Let's begin with a phenylalanine. It sits at the end of a helix in our target, a DUF3958 family protein from Listeria, and the turn between our binder's two long helices gathers around it. From there, a strip of aromatic and aliphatic side chains runs along the target's helices, with glutamates at its margins.

Here is the target: MNEWEKLNTQERVLLEQEDHIRQEIKQLSYIKAQYDSNLREGRNFIHECEQLFHKSDKPYFYQQAMDEFSYESRQAITYLEETEETTYREKKKMEQELNDVMHHKRKLALAAKESNL

And here is the starting design, a minibinder of 66 residues: RRRRRRDFQKFNETFNFHPIERLLKILDELKDEDEEAYEKARKKAKKLIRKMEKDSPPFPDLDDDE

Folding the sequences together gives this model.
């Protein structure tokens, strides 16, 4: 049972996991940007409908449609923001674990050099 | 293999289709108001829906070692 080899294995696993979480964060950022763009286009569409149907005597219809669209949009954005916060916390936890492993490796290397074991 | 893909799959199935469904409902409410204006709105919605579908993020890979 070699302590140095166990720490190297832990380090490789953590580096691989960190790489995966970085890709998840990039994907999440992309998803949020695409959703923001689609929601902005949706709001523009509702406004364009109001202009196209300007002869209608039902102006509160468009305000109600905008309010409902905005509410649904807010629910989705809140979900994405909560997911971002959770993913970021996981990334920080992995970074701390990796730092701890690297610290232990440095301690072992120094101890081995001093004792010639 | 332990991958964390759960949240994005639910988002893709639920939240990307809510804006499209809302836009279609708005069109349905307007189809009897003004035929010429409705056709213009329908063409704009069709273009927007196609953009939303094209911009949908890919679903996570389902290649699990089961």
């Amino acid at each position: 049972m070699n302590e140095w080899e166990k720490l190297n294995t832990q380090e490789r696993v953590l580096l691989e996991q960190e790489d995966h979480i970085r890709q998840e964060i990039k994907q999440l950022s992309y998803i949020k940007a695409q959703y923001d763009s689609n929601l902005r286009e949706g709001r523009n569409f509702i406004h364009e409908c109001e202009q196209l149907f300007h002869k209608s005597d039902k102006p509160y219809f468009y305000q109600q449609a905008m309010d409902e669209f905005s509410y649904e949009s807010r629910q989705a954005i809140t979900y994405l923001e909560e997911t971002e916060e959770t993913t970021y916390r996981e990334k920080k936890k992995m970074e701390q674990e990796l730092n701890d492993v690297m610290h232990h490796k440095r301690k072992l290397a120094l101890a081995a050099k001093e004792s010639n074991l | 293999r332990r991958r964390r893909r759960r949240d994005f799959q639910k988002f893709n199935e639920t939240f990307n289709f809510h804006p499209i469904e809302r836009l279609l409902k708005i069109l349905d409410e307007l189809k009897d108001e003004d035929e010429e204006a409705y056709e213009k709105a329908r063409k704009k919605a069709k273009k927007l829906i196609r953009k939303m579908e094209k911009d949908s993020p890919p679903f996570p890979d389902l290649d699990d070692d089961e």

Every structure and outcome here is a computer prediction, untested by experiment. In each round a script makes one mutation in the working design, our best so far, and we compare the two. Mutations are always in the binder, and that phenylalanine is the target's F53.

We start with R2->H, in the binder's arginine-rich N-terminal tail, where R2 has no stable contact with the target. Predicted binding under this mutation is preserved. The histidine only grazes the target's Q17, so little seems to be at stake, and we keep the starting design.

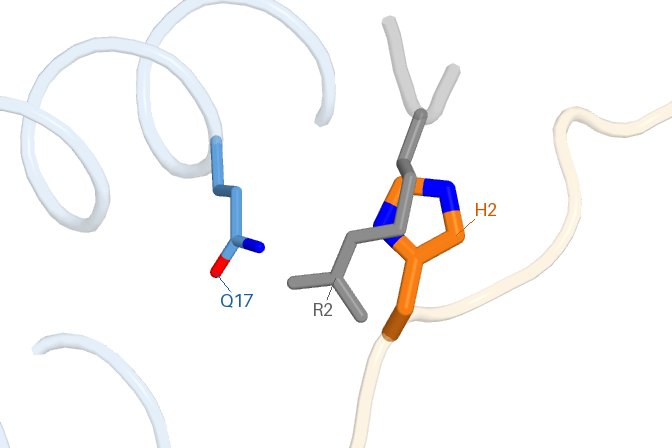
R2->H near the target's Q17, with the old binder laid onto the new pose; the old side chain is gray, the new one orange and target residues blue. Only one of the repeated predictions is pictured each time, with dashes for its possible hydrogen bonds; some don't hold up in repeat predictions, and the text doesn't count them.

Next is Y38->W, in the second helix, where the tyrosine just brushes the target's F53. The variant is modelled to bind about as strongly as the working design. Tryptophan brushes F53 just as lightly, so the larger ring apparently finds no extra surface to cover. Tyrosine stays.

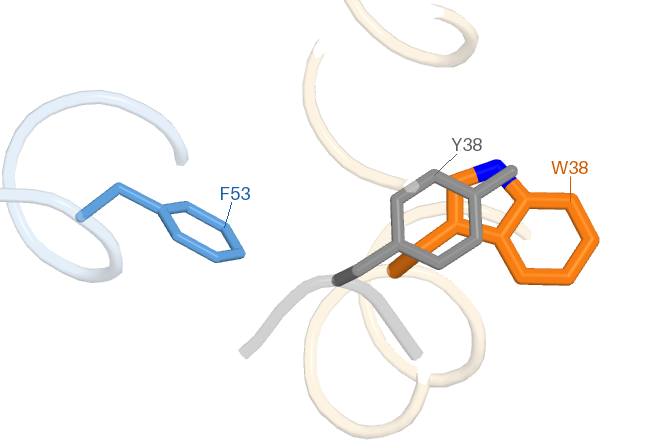
Y38->W beside the target's F53.

Further along that helix comes M52->Y, replacing a methionine that rests on the target's N38. Predicted affinity stays level. Tyrosine keeps that contact and hydrogen bonds to the target's backbone at N38 and G42, while binder F15 loses a backbone hydrogen bond to the target's Y35. Gain and loss may cancel, and we do not adopt it.

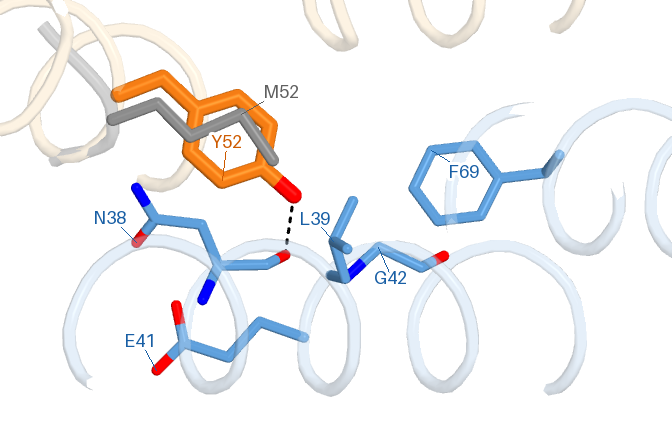
M52->Y among the target's N38, L39, E41, G42 and F69.

Next door is K51->M. This lysine hydrogen bonds to the target's S37 and N38 and lies against E41. Predicted binding is impaired, so lysine stays. Methionine holds no lasting contact. It has a similar reach but no charged amino group, which is probably what this polar patch calls for.

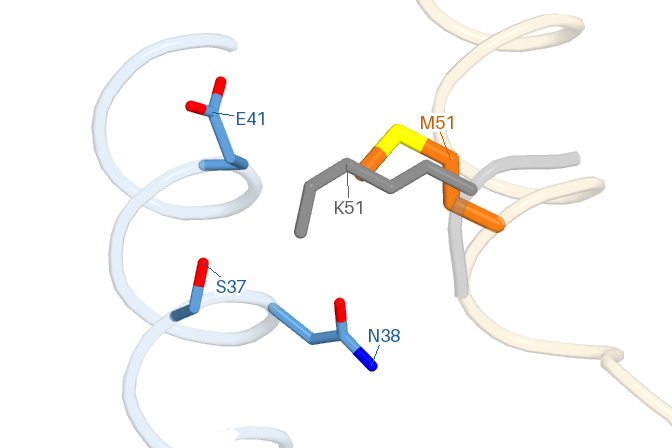
K51->M with the target's S37, N38 and E41.

Now F15->Q, in the first helix. F15 lies against the target's Y35, A76 and Y79 and makes that backbone hydrogen bond to Y35. The variant is expected to bind about as well as the working design, which we keep. Glutamine retains only the contact with A76. The contacts don't explain why losing the rest costs so little.

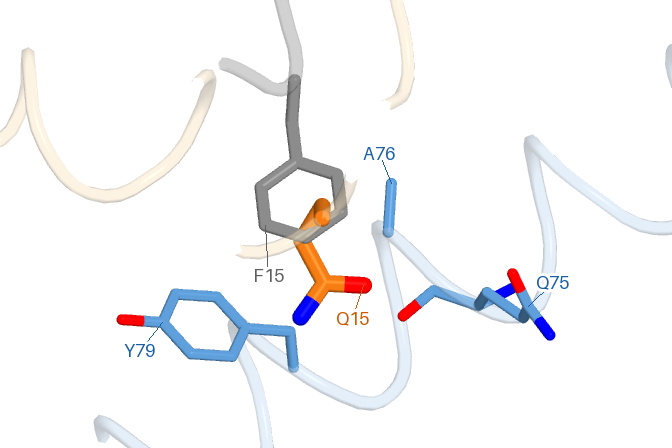
F15->Q near the target's Q75, A76 and Y79, with the old binder laid onto the new pose.

With R1->H we reach the tip of the tail, where the arginine has no steady partner. Computed affinity holds level, and we keep the arginine. Histidine skims the target's V13 and Q17. Elsewhere, binder R3 gains a salt bridge to the target's E90, binder R6 meets T83, and binder P19 leaves Y35. Those same shifts accompany F15->Q, so they probably reflect play in the pose more than either mutation.

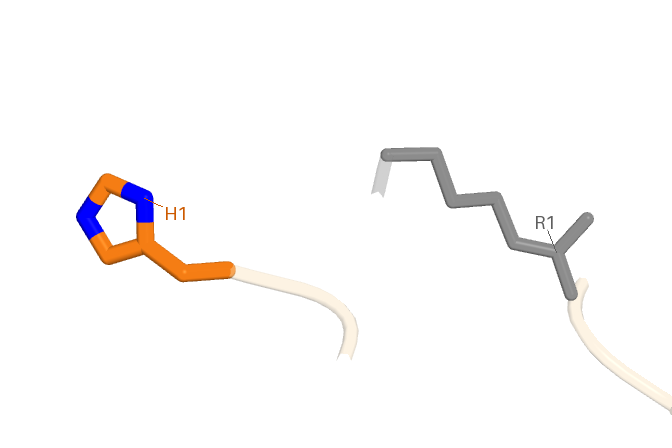
R1->H, with the old binder laid onto the new pose and no target residue close enough to draw.

Take L23->K, midway along the first helix, where leucine sits against the target's F45 and F69. Binding is predicted to suffer, and we drop the variant. It gives no reliable pose, so we cannot read its contacts. A likely reason is the cost of taking a charge out of water and placing it between two aromatic rings.

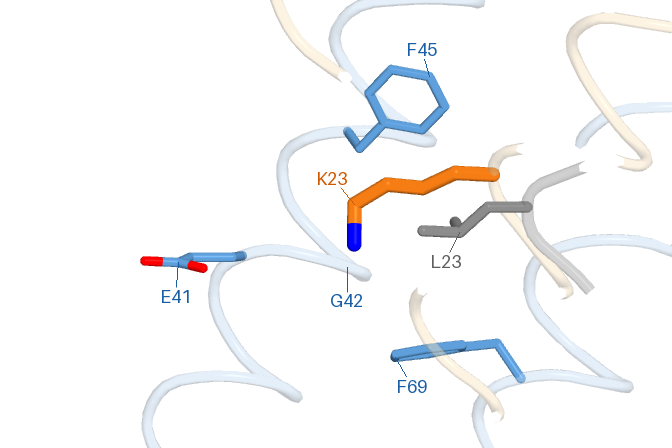
L23->K with the target's E41, G42, F45 and F69.

Toward the end of that helix we try L30->F. This leucine nestles among the target's C49, F53, F61 and Y62. The variant is predicted to bind less strongly than the working design and is set aside. The ring keeps F53 but trades the others for S56 and K58 in the target's loop, and binder P19 and R22 lose packing further back. Phenylalanine seems too bulky for the recess that leucine fills.

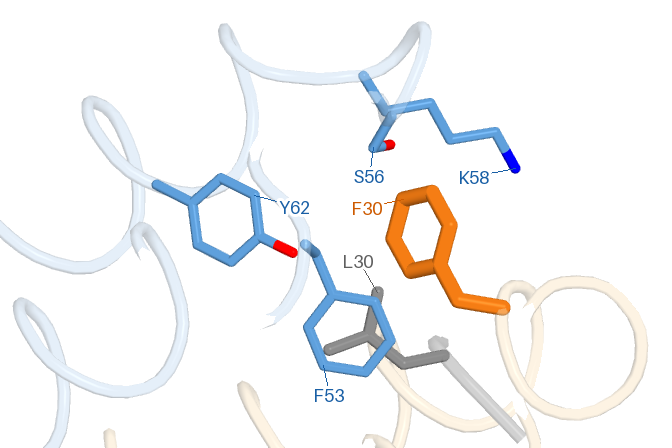
L30->F with the target's F53, S56, K58 and Y62, the old binder laid onto the new pose.

Then comes R22->I. This first-helix arginine forms salt bridges with the target's E68 and E72 and leans on F69. Modelled affinity is about unchanged. Isoleucine gives up the salt bridges but lies against the target's A65, E68 and F69, while binder H18 and P19 meet E72. Packing may be making up for the lost charge pairs. We keep arginine.

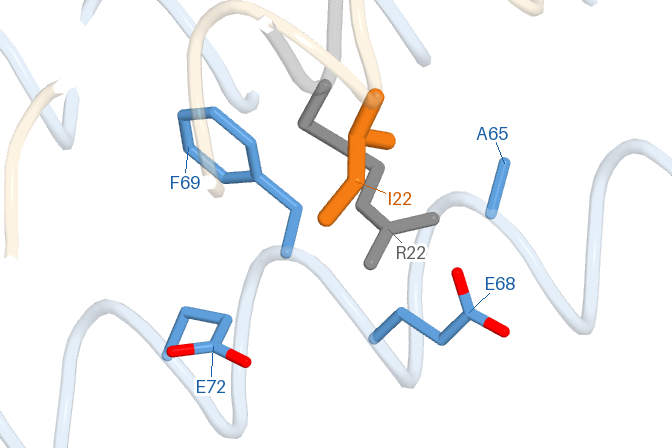
R22->I with the target's A65, E68, F69 and E72.

In the same helix, L27->Y replaces a leucine that rests on the target's F45. Predicted binding is maintained. Tyrosine reaches the target's C49, F53 and F61 instead, while binder P19 comes away from Y35 and L39. This looks like contact moving from one place to another with no net benefit, and leucine stays.

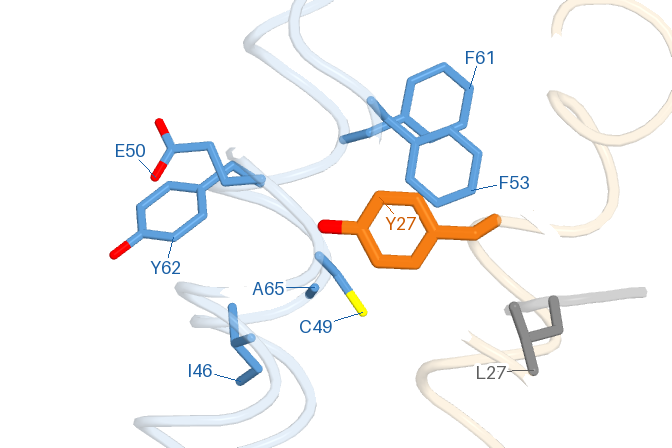
L27->Y near the target's I46, C49, F53, F61 and Y62, with the old binder laid onto the new pose.

Now to the turn between the helices, for D34->Q. The aspartate lies against the target's F53. This variant is predicted to bind far less strongly than the working design, and we discard it. No dependable pose emerges, so the contacts can't tell us why. Aspartate often stabilizes turns by hydrogen bonding to nearby backbone, and the longer, neutral glutamine may fail to hold this one in shape.

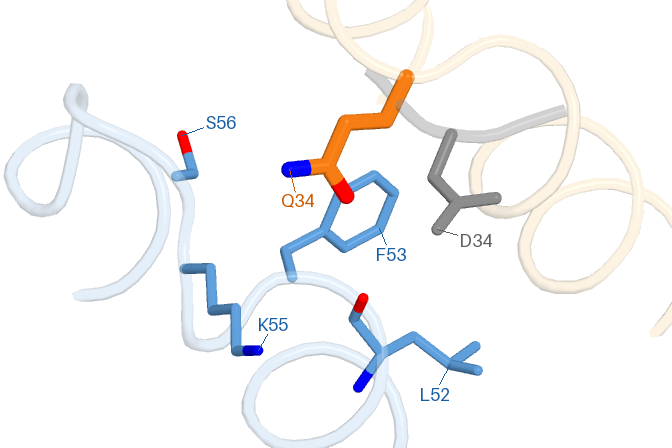
D34->Q with the target's L52, F53, K55 and S56.

We return to the lysine that meets the target's S37, N38 and E41, with K51->Y. Predicted affinity falls, and lysine stays again. The variant has no trustworthy pose. Tyrosine can donate a hydrogen bond, but like methionine it is uncharged, so both results suggest that a flexible, positive side chain suits the spot beside E41.

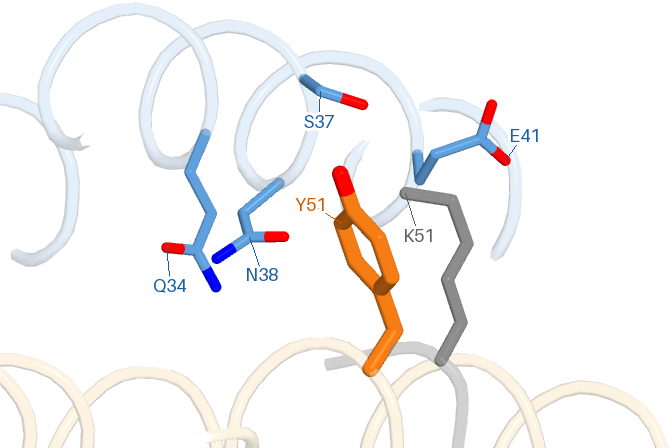
K51->Y with the target's Q34, S37, N38 and E41.

L23->E revisits the leucine against the target's F45 and F69. Modelled binding is weakened, and we pass on it. Glutamate touches the target's F45 and I46 but not F69, and binder P19 and L30 lose L39 and C49 respectively. With both signs of charge disfavored, the trouble probably lies in the oily surroundings.

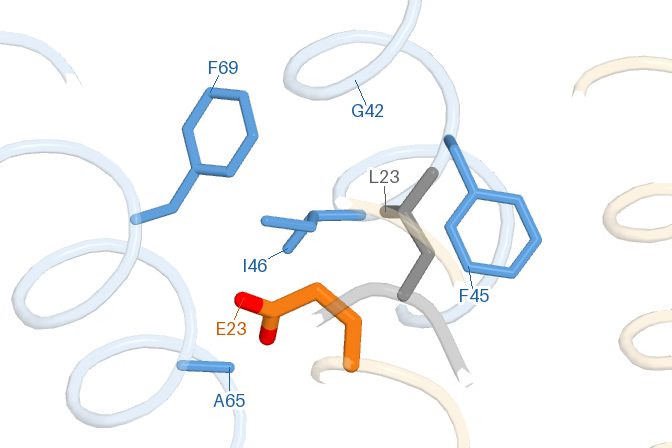
L23->E with the target's G42, F45, I46, A65 and F69.

L23->N puts a neutral amide in place of that same leucine between the target's two rings. The variant is expected to bind more weakly than the working design, so leucine remains. Asparagine also touches the target's F45 and I46 and misses F69, and binder R22 loses F69 too. Taken together, these substitutions suggest that polarity itself, charged or not, is costly here.

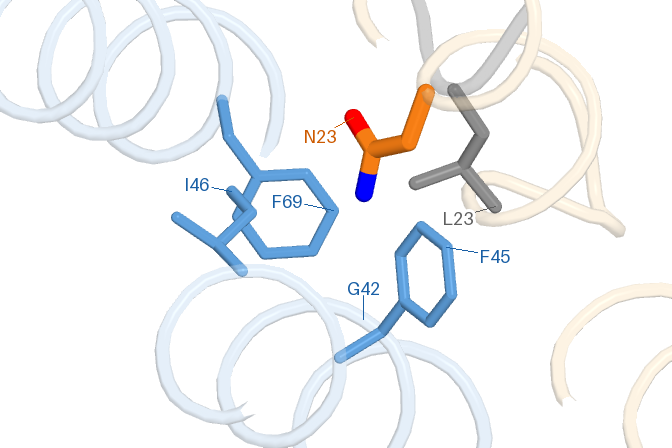
L23->N with the target's G42, F45, I46 and F69.

Back at the tip of the tail, R1->Y replaces the arginine that has no settled contact. Computed affinity drops, and the mutation is left behind. Tyrosine does settle on the target's Q17 and H20, while binder P19 loses Y35 and binder E33 loses F53. Those distant changes offer no clear explanation, but notice that a new contact need not mean a better design.

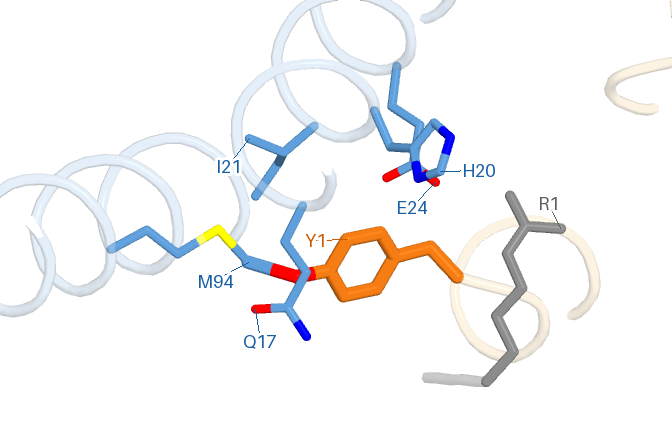
R1->Y with the target's Q17, H20, I21, E24 and M94, the old binder laid onto the new pose.

Now A45->L, in the second helix, where the binder's alanine faces the target's F45. Predicted binding is greatly improved, and this variant becomes the working design. Leucine has the same partner, F45, so the likely gain is a fuller fit: a branched hydrocarbon can cover much more of a ring than a methyl group can. Elsewhere, binder F11 exchanges the target's Y35 for L28, and the familiar tail contacts with E90 and T83 appear.

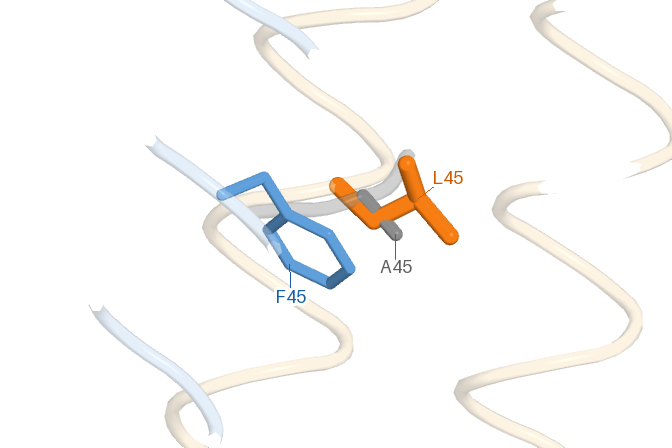
A45->L against the target's F45.

On that background we try F59->T, in a short helix near the binder's C-terminus, where the phenylalanine now lies on the target's Q27 and I31. The variant is modelled to bind about as strongly as the working design. Threonine makes no persistent contact, which suggests that this peripheral packing contributes little. We keep phenylalanine.

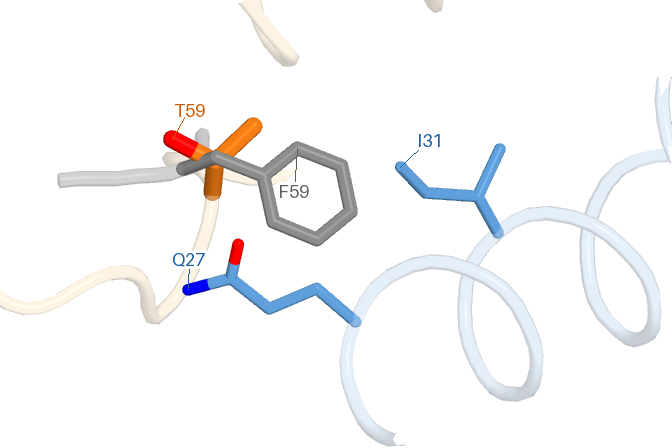
F59->T with the target's Q27 and I31.

Next, P19->L changes a proline in the first helix that touches the target's Y35, L39 and F69. Predicted affinity rises, and we carry the mutation forward alongside A45->L. Leucine keeps those partners and adds the target's N38, while binder F8 takes over from R6 at T83. Leucine probably fills this largely hydrophobic patch better, and it restores a backbone NH, which may steady the helix.

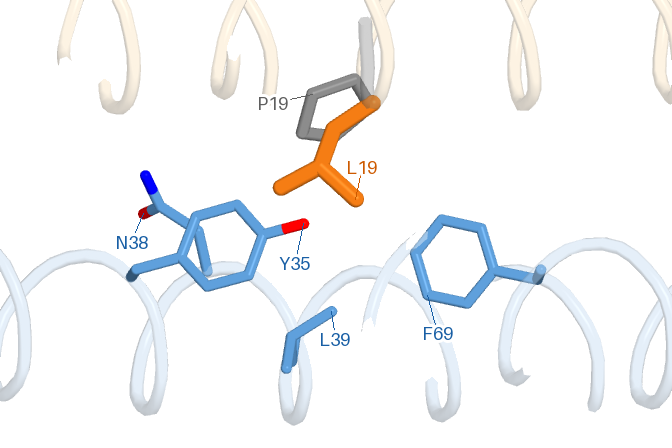
P19->L among the target's Y35, N38, L39 and F69.

With R1->K we replace an arginine that, in this working design, lightly brushes the target's V13 and Q17. Predicted binding is preserved, and the working design stands. Lysine grazes Q17 and binder R2 comes to rest on V13, about what we would expect from swapping one positive residue for another at a loosely held end.

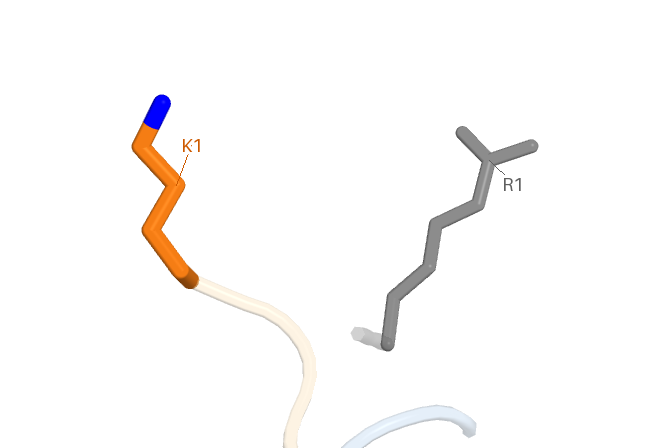
R1->K, with the old binder laid onto the new pose and no target residue close enough to draw.

The best design, then, is P19->L/A45->L. Its interface is modelled with confidence, and it is predicted to bind far better than the starting design.

Here is its sequence: RRRRRRDFQKFNETFNFHLIERLLKILDELKDEDEEAYEKARKKLKKLIRKMEKDSPPFPDLDDDE

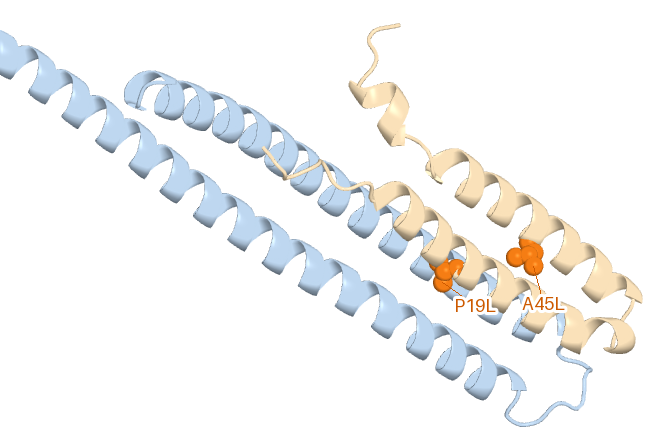
The final complex, with the target pale blue, the binder pale orange and the side chains changed by P19->L/A45->L as orange spheres.

So what does this target want? Above all, the predictions favor well-fitted aliphatic side chains along its hydrophobic strip. That means leucine at binder position 45 against the target's F45, at 19 against Y35, L39 and F69, at 23 against G42, I46 and F69, and at 30 among C49, F53, F61 and Y62. They argue against polar residues at 23 and against the bulk of phenylalanine at 30. Binder F8 and I26 extend the modelled packing, though neither is tested here.

Around that core, the predictions favor lysine at binder position 51, which ends up in a salt bridge with the target's E41, over methionine or tyrosine. They strongly favor aspartate over glutamine at 34, in the turn beside the target's F53. Binder positions 2, 15, 22, 27, 38, 52 and 59 each tolerate the substitution tried, and position 1 accepts histidine or lysine but fares worse with tyrosine. The predicted gains come from putting leucine where a small side chain already faces the target's aromatic rings, with that lysine and that aspartate left in place.